# Fitting a helical minibinder to a YlbF family regulator

The site on this YlbF family regulator from Pelotomaculum posed a mixed chemical problem. Its helices presented aromatic rings and methionines alongside glutamines and acidic side chains, so a binder had to cover oily surface without stranding polar groups away from water.

Target sequence: MSEAILNKARELGLELSNSKEFQNVREAEMRMMQNPEAQSILQEFYSLQHALQSMQAQGLPLSESQQIEFADCQKRMFNNPYINNFFQAQEKFETILDQVNKIISDFIGIGGGCGSEDECHPGHDCGCGCS

The starting design was a 72-residue minibinder that met the target mainly through its first helix.

Starting sequence: SNAAPRPGETPEERKRRLMRLYMRLVKLRMKKSAIIEAVEANGGKVSPADQAELNSLQQKMDETIDAIQALQ

Structure prediction before any mutation:
Amino acid sequence: MSEAILNKARELGLELSNSKEFQNVREAEMRMMQNPEAQSILQEFYSLQHALQSMQAQGLPLSESQQIEFADCQKRMFNNPYINNFFQAQEKFETILDQVNKIISDFIGIGGGCGSEDECHPGHDCGCGCS
Amino acid sequence: SNAAPRPGETPEERKRRLMRLYMRLVKLRMKKSAIIEAVEANGGKVSPADQAELNSLQQKMDETIDAIQALQ
């Protein structure tokens, strides 16, 4: 693998990690994790989402009461100012990563693959040299 | 990928990474639902822009699910 390409990827990673948008994500996450109400909502969400993944792996549908419980939890998540701030900060950073991925895809001509292979990575962990 | 378990990672660190992936999945589902609701409110016509957005959201959801499974 070319060291020149990897060095450019490292430089990009440093710029992303030092960006205001990334620091805002980190700060929003810290504030969310320190807030007792946000923490309580997140623990409930984690339990429900984990159960959902287990049931889907077994081919089982959610009960009506589970669907209502999950919907209520999601509503409380997005209405909580700390959790909502985290989602908004993440969105801004993800926009930057999407723009980076588009620039790369435009140069190498794999535009259709960009949509189907989010190895374009990270802010959401793309494999194509993203963070 | 960064979703894979990392050497020396504590169970708490893994749970936190899993939580972030679950939160991302919820956000993507909400975005998809909002587009579908807007389309239905506007007569059910899916514009090419709406279809492109729905396809992009579905791809991101699939990737997030793959990352969740790789972590478990």

The structures and outcomes here were all computed rather than measured, with each change assessed from a predicted model of the complex. Every mutant was made from, and compared with, the best design so far, called the template.

## The middle of the first helix

Changing Val26→Ala in the binder's first helix raised predicted affinity. Valine had rested against target Phe45 and Gln74, whereas alanine kept only Phe45, and the binder settled into a shifted position. The smaller side chain may have let the helix seat more comfortably, and alanine also favors helical structure more than valine does. Ala26 entered the template.

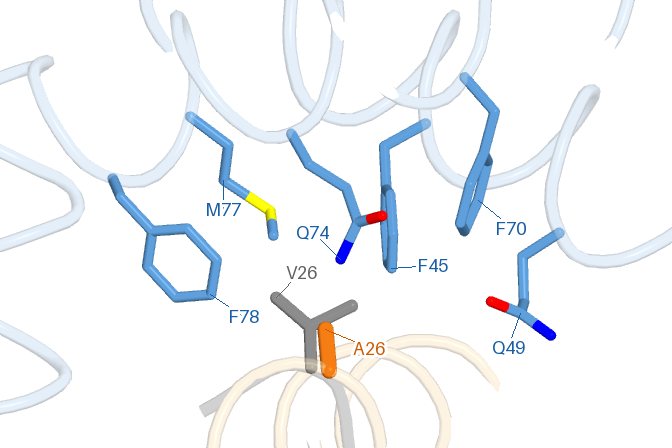
Val26→Ala beside target Phe45, Gln74 and Met77, with the old side chain in gray, the new one in orange and target residues in blue. These views use one predicted model apiece and draw its polar contacts as dashes; the text follows the consensus of the predictions, so the two can differ.

The mutant combining Met23→Tyr in the first helix with Glu63→Thr in the second was predicted to bind much more weakly. Met23 had nestled among target Met32, Leu42, Phe45, Phe86 and Phe87, while Glu63 had no consistent partner. The mutant could not be placed reliably on the target. A rigid, hydroxyl-bearing ring may have suited that oily pocket poorly, but the changes were not separated.

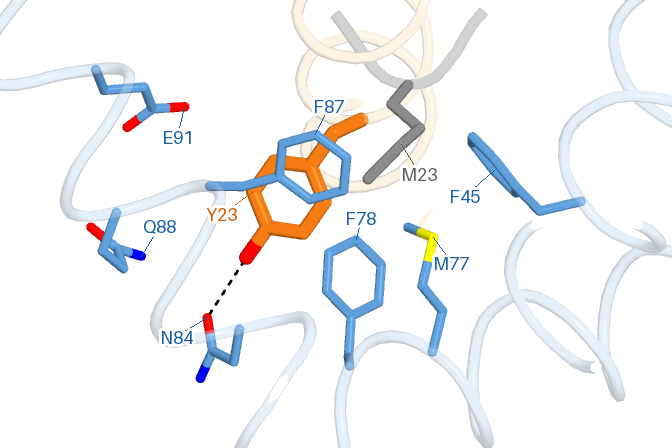
Met23→Tyr, shown with target Phe45, Met77, Phe78 and Phe87.

Together, Leu18→Asn and Met19→Phe had a strongly negative predicted effect. Both original residues had leaned on target Tyr46, with Met19 also reaching Leu42. Asn18 made no lasting contact, and Phe19 lay against target Glu29, Met32, Met33, Leu42 and Phe86. As the binder moved, its Lys15 also left Tyr46. Uncovering that ring plausibly cost more than the new packing returned, though neither change could be blamed alone.

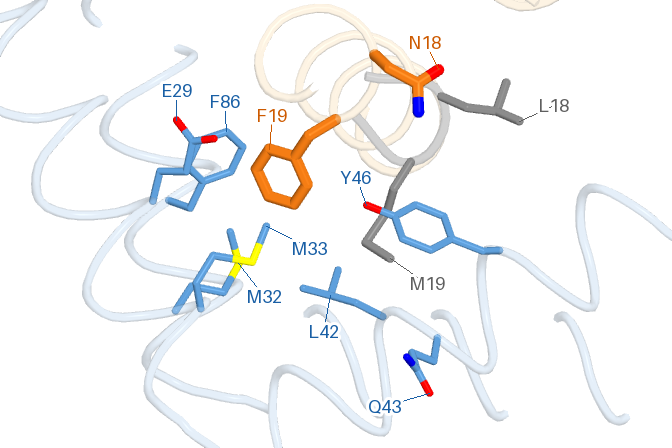
Leu18→Asn and Met19→Phe near target Met32, Met33, Leu42 and Tyr46.

With Ala26→Ile, predicted affinity was much lower. Alanine had touched only target Phe45; isoleucine reached Leu42, Met77 and Phe87 as well, but with the binder docked differently. Alanine had now surpassed both valine and isoleucine, suggesting that the template's arrangement left little room for a branched side chain here.

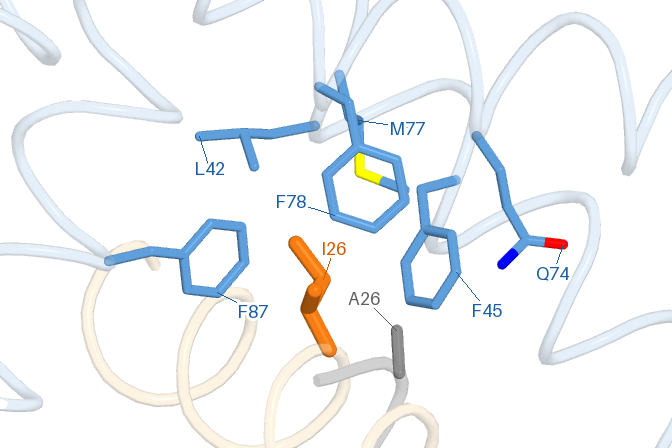
Ala26→Ile among target Leu42, Phe45, Met77 and Phe87.

One turn along the helix, Met30→Ile underperformed in silico. Either side chain lay against target Phe78, and the mutant even added contacts from binder Ala26 to target Gln74 and Phe78, and from binder Lys27 to Phe78. The contacts did not explain the loss. Isoleucine branches next to the backbone, which may have made it less adaptable than methionine.

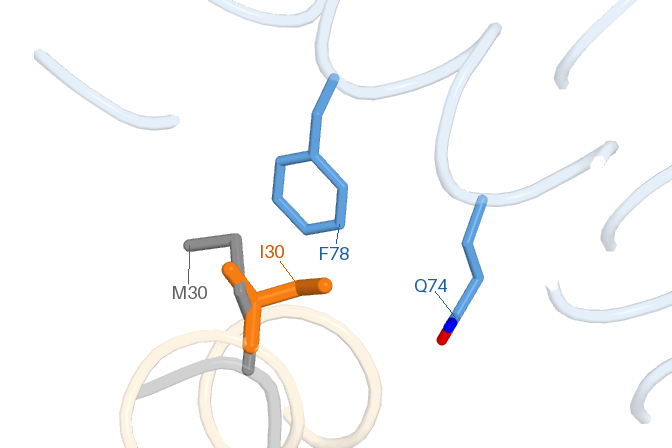
Met30→Ile with target Gln74 and Phe78.

## The patches around target Tyr46 and Phe86

Replacing the first-helix tyrosine, Tyr22→His, lowered predicted affinity sharply. Tyr22 had stretched across target Phe45, Tyr46, Gln49, His50 and Gln53, forming a hydrogen bond to His50. In a shifted complex, histidine retained just Phe45 and Gln49. Its smaller, more polar ring apparently could not span both the aromatic and polar parts of this patch.

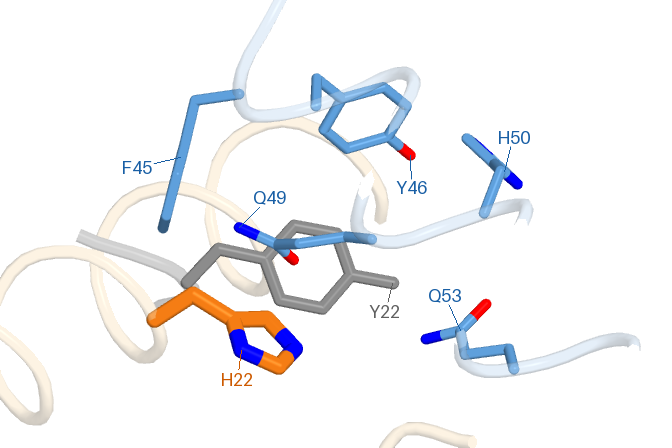
Tyr22→His facing target Phe45, Tyr46, Gln49, His50 and Gln53.

The Tyr22→Arg mutant was predicted to bind far more weakly. Of the tyrosine's target partners, arginine held only Tyr46. The binder moved, its Lys15 losing Tyr46 and its Met19 trading Leu42 and Tyr46 for target Met33. Length and hydrogen-bonding capacity seemed poor substitutes for a broad, neutral ring.

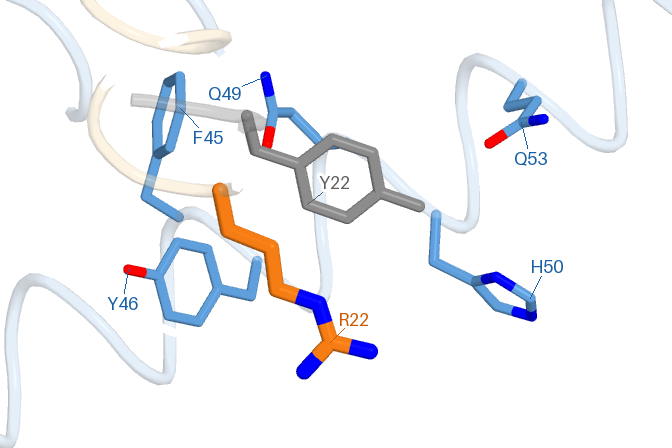
Tyr22→Arg alongside target Phe45, Tyr46 and His50.

Pairing Met23→Val with Ala52→His, in the second helix, gave a negative predicted effect. The binder adopted a different pose, in which Val23 kept target Met32, Leu42 and Phe86 but missed Phe45 and Phe87. Ala52 had only grazed target Gly115, and His52 found no regular partner. Valine was probably too short to fill the pocket, although a contribution from histidine could not be excluded.

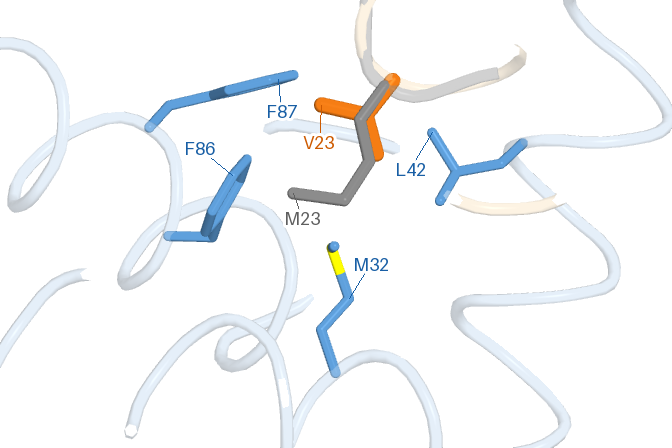
Met23→Val near target Met32, Leu42, Phe86 and Phe87, with the old binder superimposed on the new pose.

Predicted affinity fell with Met23→Phe. The ring preserved contact with target Met32, Phe86 and Phe87 and gained Gln90, but gave up Leu42 and Phe45. The accompanying shift drew binder Lys15, Leu18 and Met19 off target Tyr46. Hydrophobicity alone seemed insufficient, and methionine's flexibility may have let it fill the pocket without displacing the helix.

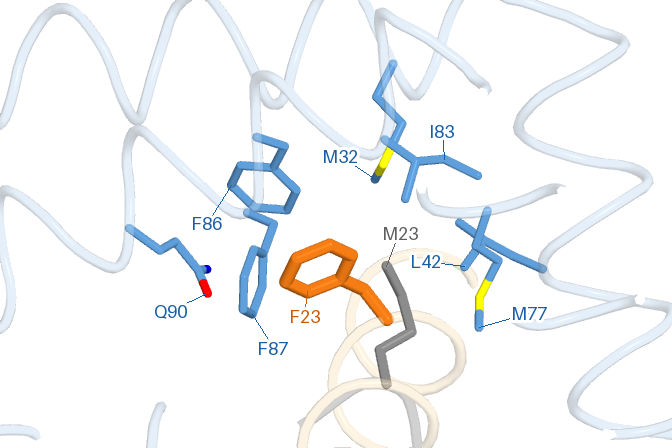
Met23→Phe among target Met32, Leu42, Phe86, Phe87 and Gln90.

## Target Phe78 and the Glu29 flank

The Met30→Lys mutant was predicted to bind more tightly. Lysine lay against target Phe78 as methionine had, so the contacts offered no clear explanation. Its unbranched carbon chain could have covered the ring while leaving the amine in water, and a positive charge may have suited this acidic target, although no new salt bridge appeared. Lys30 joined Ala26 in the template.

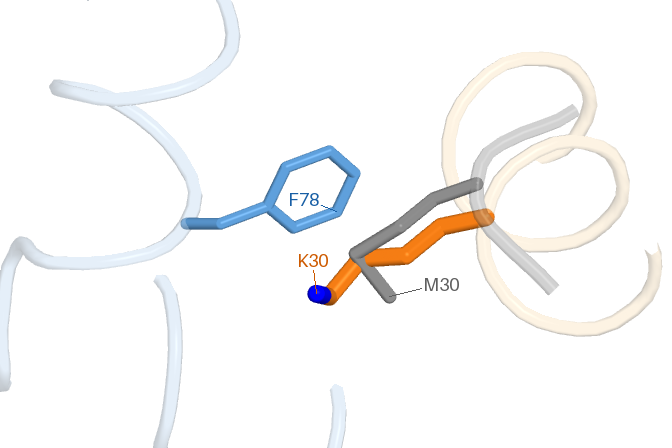
Met30→Lys next to target Phe78.

A mutant carrying Arg20→Tyr and Lys27→Tyr, both in the first helix, outperformed the template in silico. Arg20's salt bridge to target Glu29 gave way to a hydrogen bond from Tyr20, whose ring pressed against Glu29 and Phe86. Lys27 had met only target Phe87, while Tyr27 also covered Phe78 and Glu91. The binder shifted, and its Met19 lost target Leu42. Broader aromatic packing probably helped, but neither tyrosine was introduced alone. Both were carried forward.

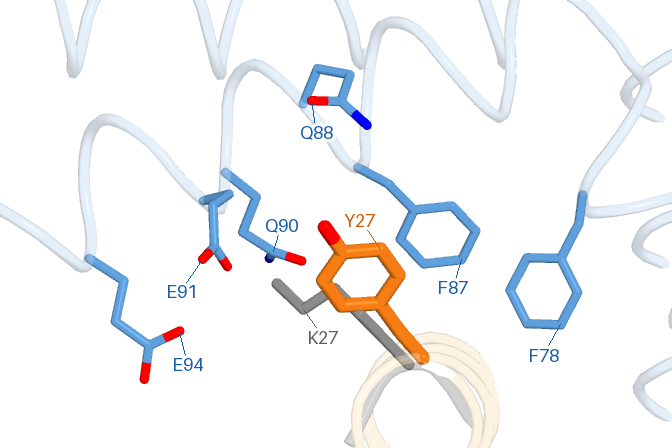
Lys27→Tyr beside target Phe78, Phe87 and Glu91.

Earlier in the helix, Arg16→Tyr left predicted affinity essentially unchanged. Arginine had just brushed target Met33, and tyrosine sat against it more fully. With a shift in pose, binder Met19 regained target Leu42 and binder Tyr20 reached Met33. This extra packing brought no evident benefit, and the template kept Arg16.

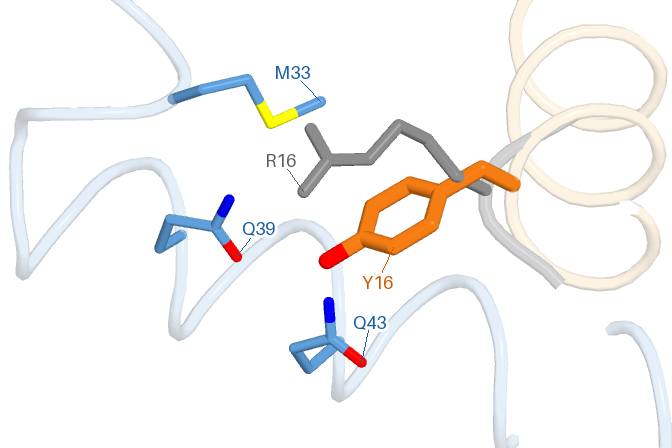
Arg16→Tyr with target Met33, Gln39 and Gln43.

For Tyr20→Glu, the predicted effect was negative. The hydrogen bond to target Glu29 disappeared along with the packing against Glu29 and Phe86, and the new carboxylate sat close to that of Glu29. Charge repulsion and lost nonpolar coverage were both likely causes. A new contact between binder Arg16 and target Met33 did not compensate.

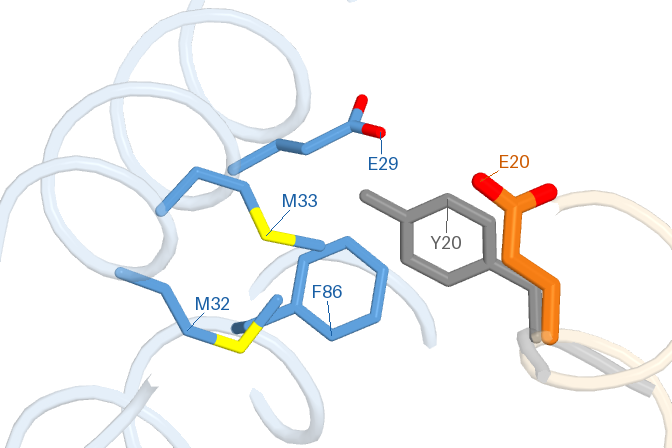
Tyr20→Glu near target Glu29, Met33 and Phe86.

## The polar margins and their nonpolar neighbors

The Tyr22→Lys mutant underperformed in silico. Lysine kept target Phe45 and Gln49 and formed a hydrogen bond to Gln53, but lost Tyr46 and His50. In the shifted complex, binder Gln72 also bonded to Gln53, while binder Tyr20 left target Phe86. As with histidine and arginine, a polar replacement apparently could not make up for the surface that tyrosine covered.

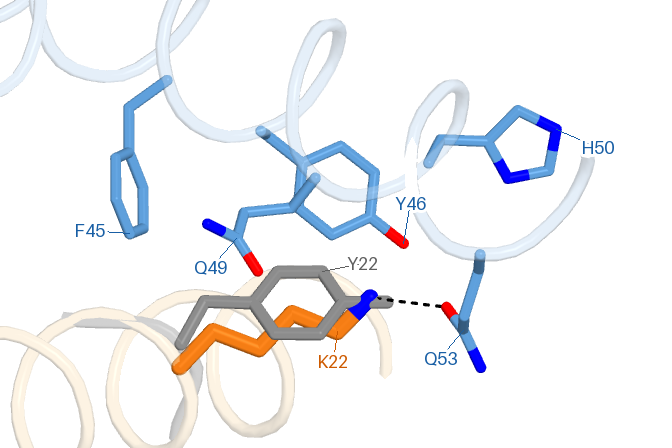
Tyr22→Lys facing target Phe45, Gln49, His50 and Gln53.

Combining Tyr20→Leu with Gln72→Met, at the binder's C-terminus, had a roughly neutral predicted effect. Leucine lost the hydrogen bond but still lay against target Glu29 and Phe86. Met72 settled on target Gln53, where glutamine had only skimmed His50 and Gln53. Binder Arg16 gained a salt bridge to Glu29 and contact with target Met33, perhaps offsetting the missing bond. Neither change was retained.

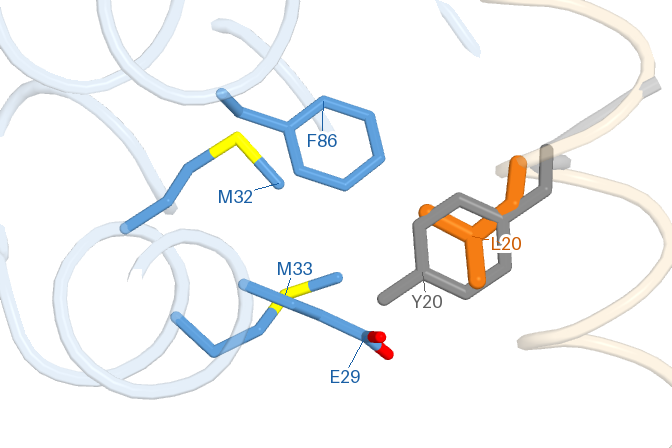
Tyr20→Leu alongside target Glu29, Met32 and Phe86.

Predicted affinity dropped steeply when Tyr20→Thr was paired with Lys30→Val. Threonine scarcely reached target Glu29 and lost Phe86, valine remained on target Phe78, and the pose shifted. Both replacements are short and branch next to the backbone, which tends to disfavor a helix. Reduced reach or poorer helix geometry could have been responsible, and the share of each change was unresolved.

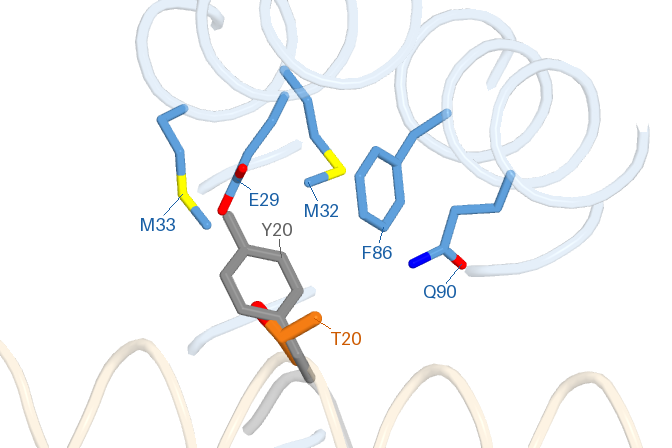
Tyr20→Thr with target Glu29, Phe86 and Gln90.

Removing just the hydroxyl, through Tyr20→Phe, gave about the same predicted affinity. Phenylalanine lost the hydrogen bond, maintained packing with target Glu29 and Phe86, and added Met32. Binder Arg16 again paired with Glu29 and reached target Met33. The hydroxyl thus appeared dispensable, at least with arginine available to meet the acid. Tyr20 stayed in the template.

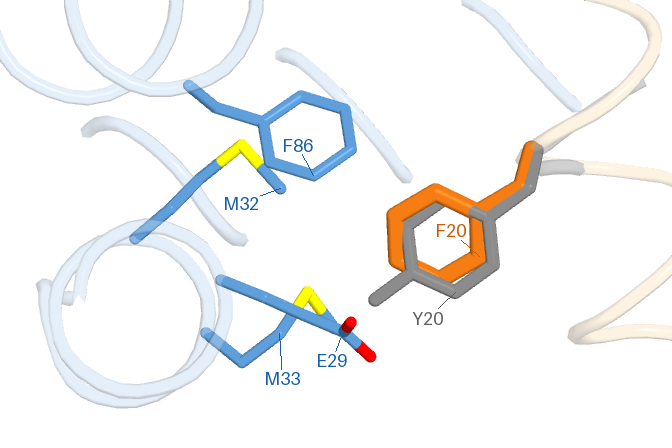
Tyr20→Phe beside target Glu29, Met32 and Phe86.

Farther along the first helix, Lys31→Arg performed on a par with the template in silico. Lysine had lain against target Glu91 and formed a salt bridge with it; arginine did the same and bridged to Glu94 too. The added pairing may have been worth little because water competes for such charges and binder Arg24 and Lys60 already engaged Glu94. Lys31 was kept.

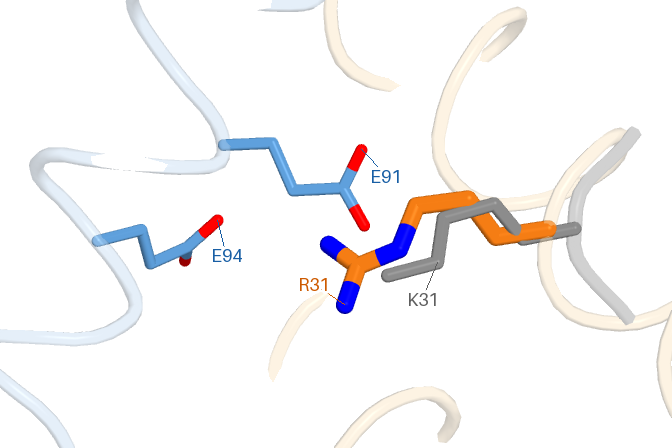
Lys31→Arg opposite target Glu91 and Glu94.

With Met19→Pro, the binder was predicted to bind much more weakly. Methionine had contacted target Met33 and Tyr46, whereas proline met Leu42 and Tyr46 in a shifted pose. Binder Lys15 lost Tyr46, and binder Tyr20 left target Glu29 for Met32, Gln39 and Leu42. Proline lacks the backbone amide hydrogen that a helix relies on, so it probably distorted the main binding helix.

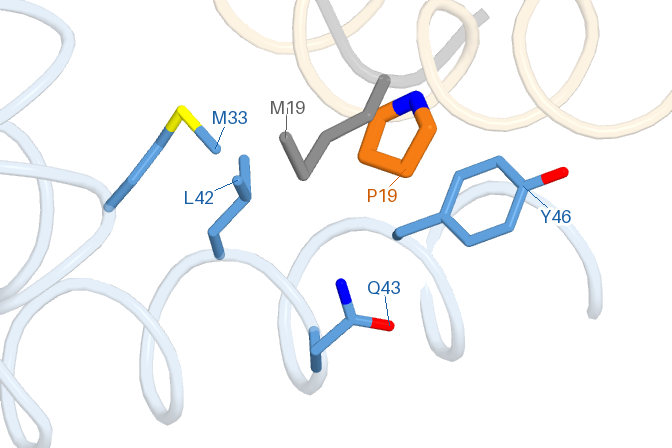
Met19→Pro near target Met33, Leu42 and Tyr46.

## The interface as a whole

The best design carried Val26→Ala, Met30→Lys, Arg20→Tyr and Lys27→Tyr. Its predicted affinity was much higher than that of the starting design, and its interface was modelled with confidence.

Final sequence: SNAAPRPGETPEERKRRLMYLYMRLAYLRKKKSAIIEAVEANGGKVSPADQAELNSLQQKMDETIDAIQALQ

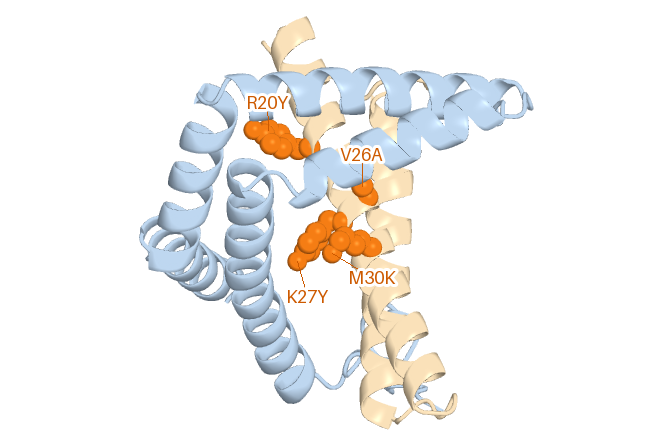
The final complex, with the target in pale blue, the binder in pale orange and the side chains that differ from the start as orange spheres.

The predictions favored an unbroken helix anchored by binder Tyr22 and Met23. Tyrosine spanned the target patch from Phe45 to Gln53 and bonded to His50, while flexible methionine filled the pocket formed by target Met32, Leu42, Phe45, Phe86 and Phe87. Around these anchors, the models preferred a small alanine at binder position 26 and a long, unbranched lysine at 30. Tyrosines at 20 and 27 were favored as a pair, with position 20 also accepting phenylalanine and, in a double mutant, leucine. Binder Lys15, Leu18 and Met19 covered target Tyr46, and binder Arg24, Lys31 and Lys60 met the target's acidic stretch of Glu91, Glu94 and Asp98.

The predictions argued against histidine, lysine or arginine at binder position 22, rings or short side chains at 23, branching next to the backbone at 26 and 30, an acid at 20 and proline at 19. Extra contacts alone were a poor guide to predicted affinity, particularly when gaining them pulled the helix away from surface it already covered.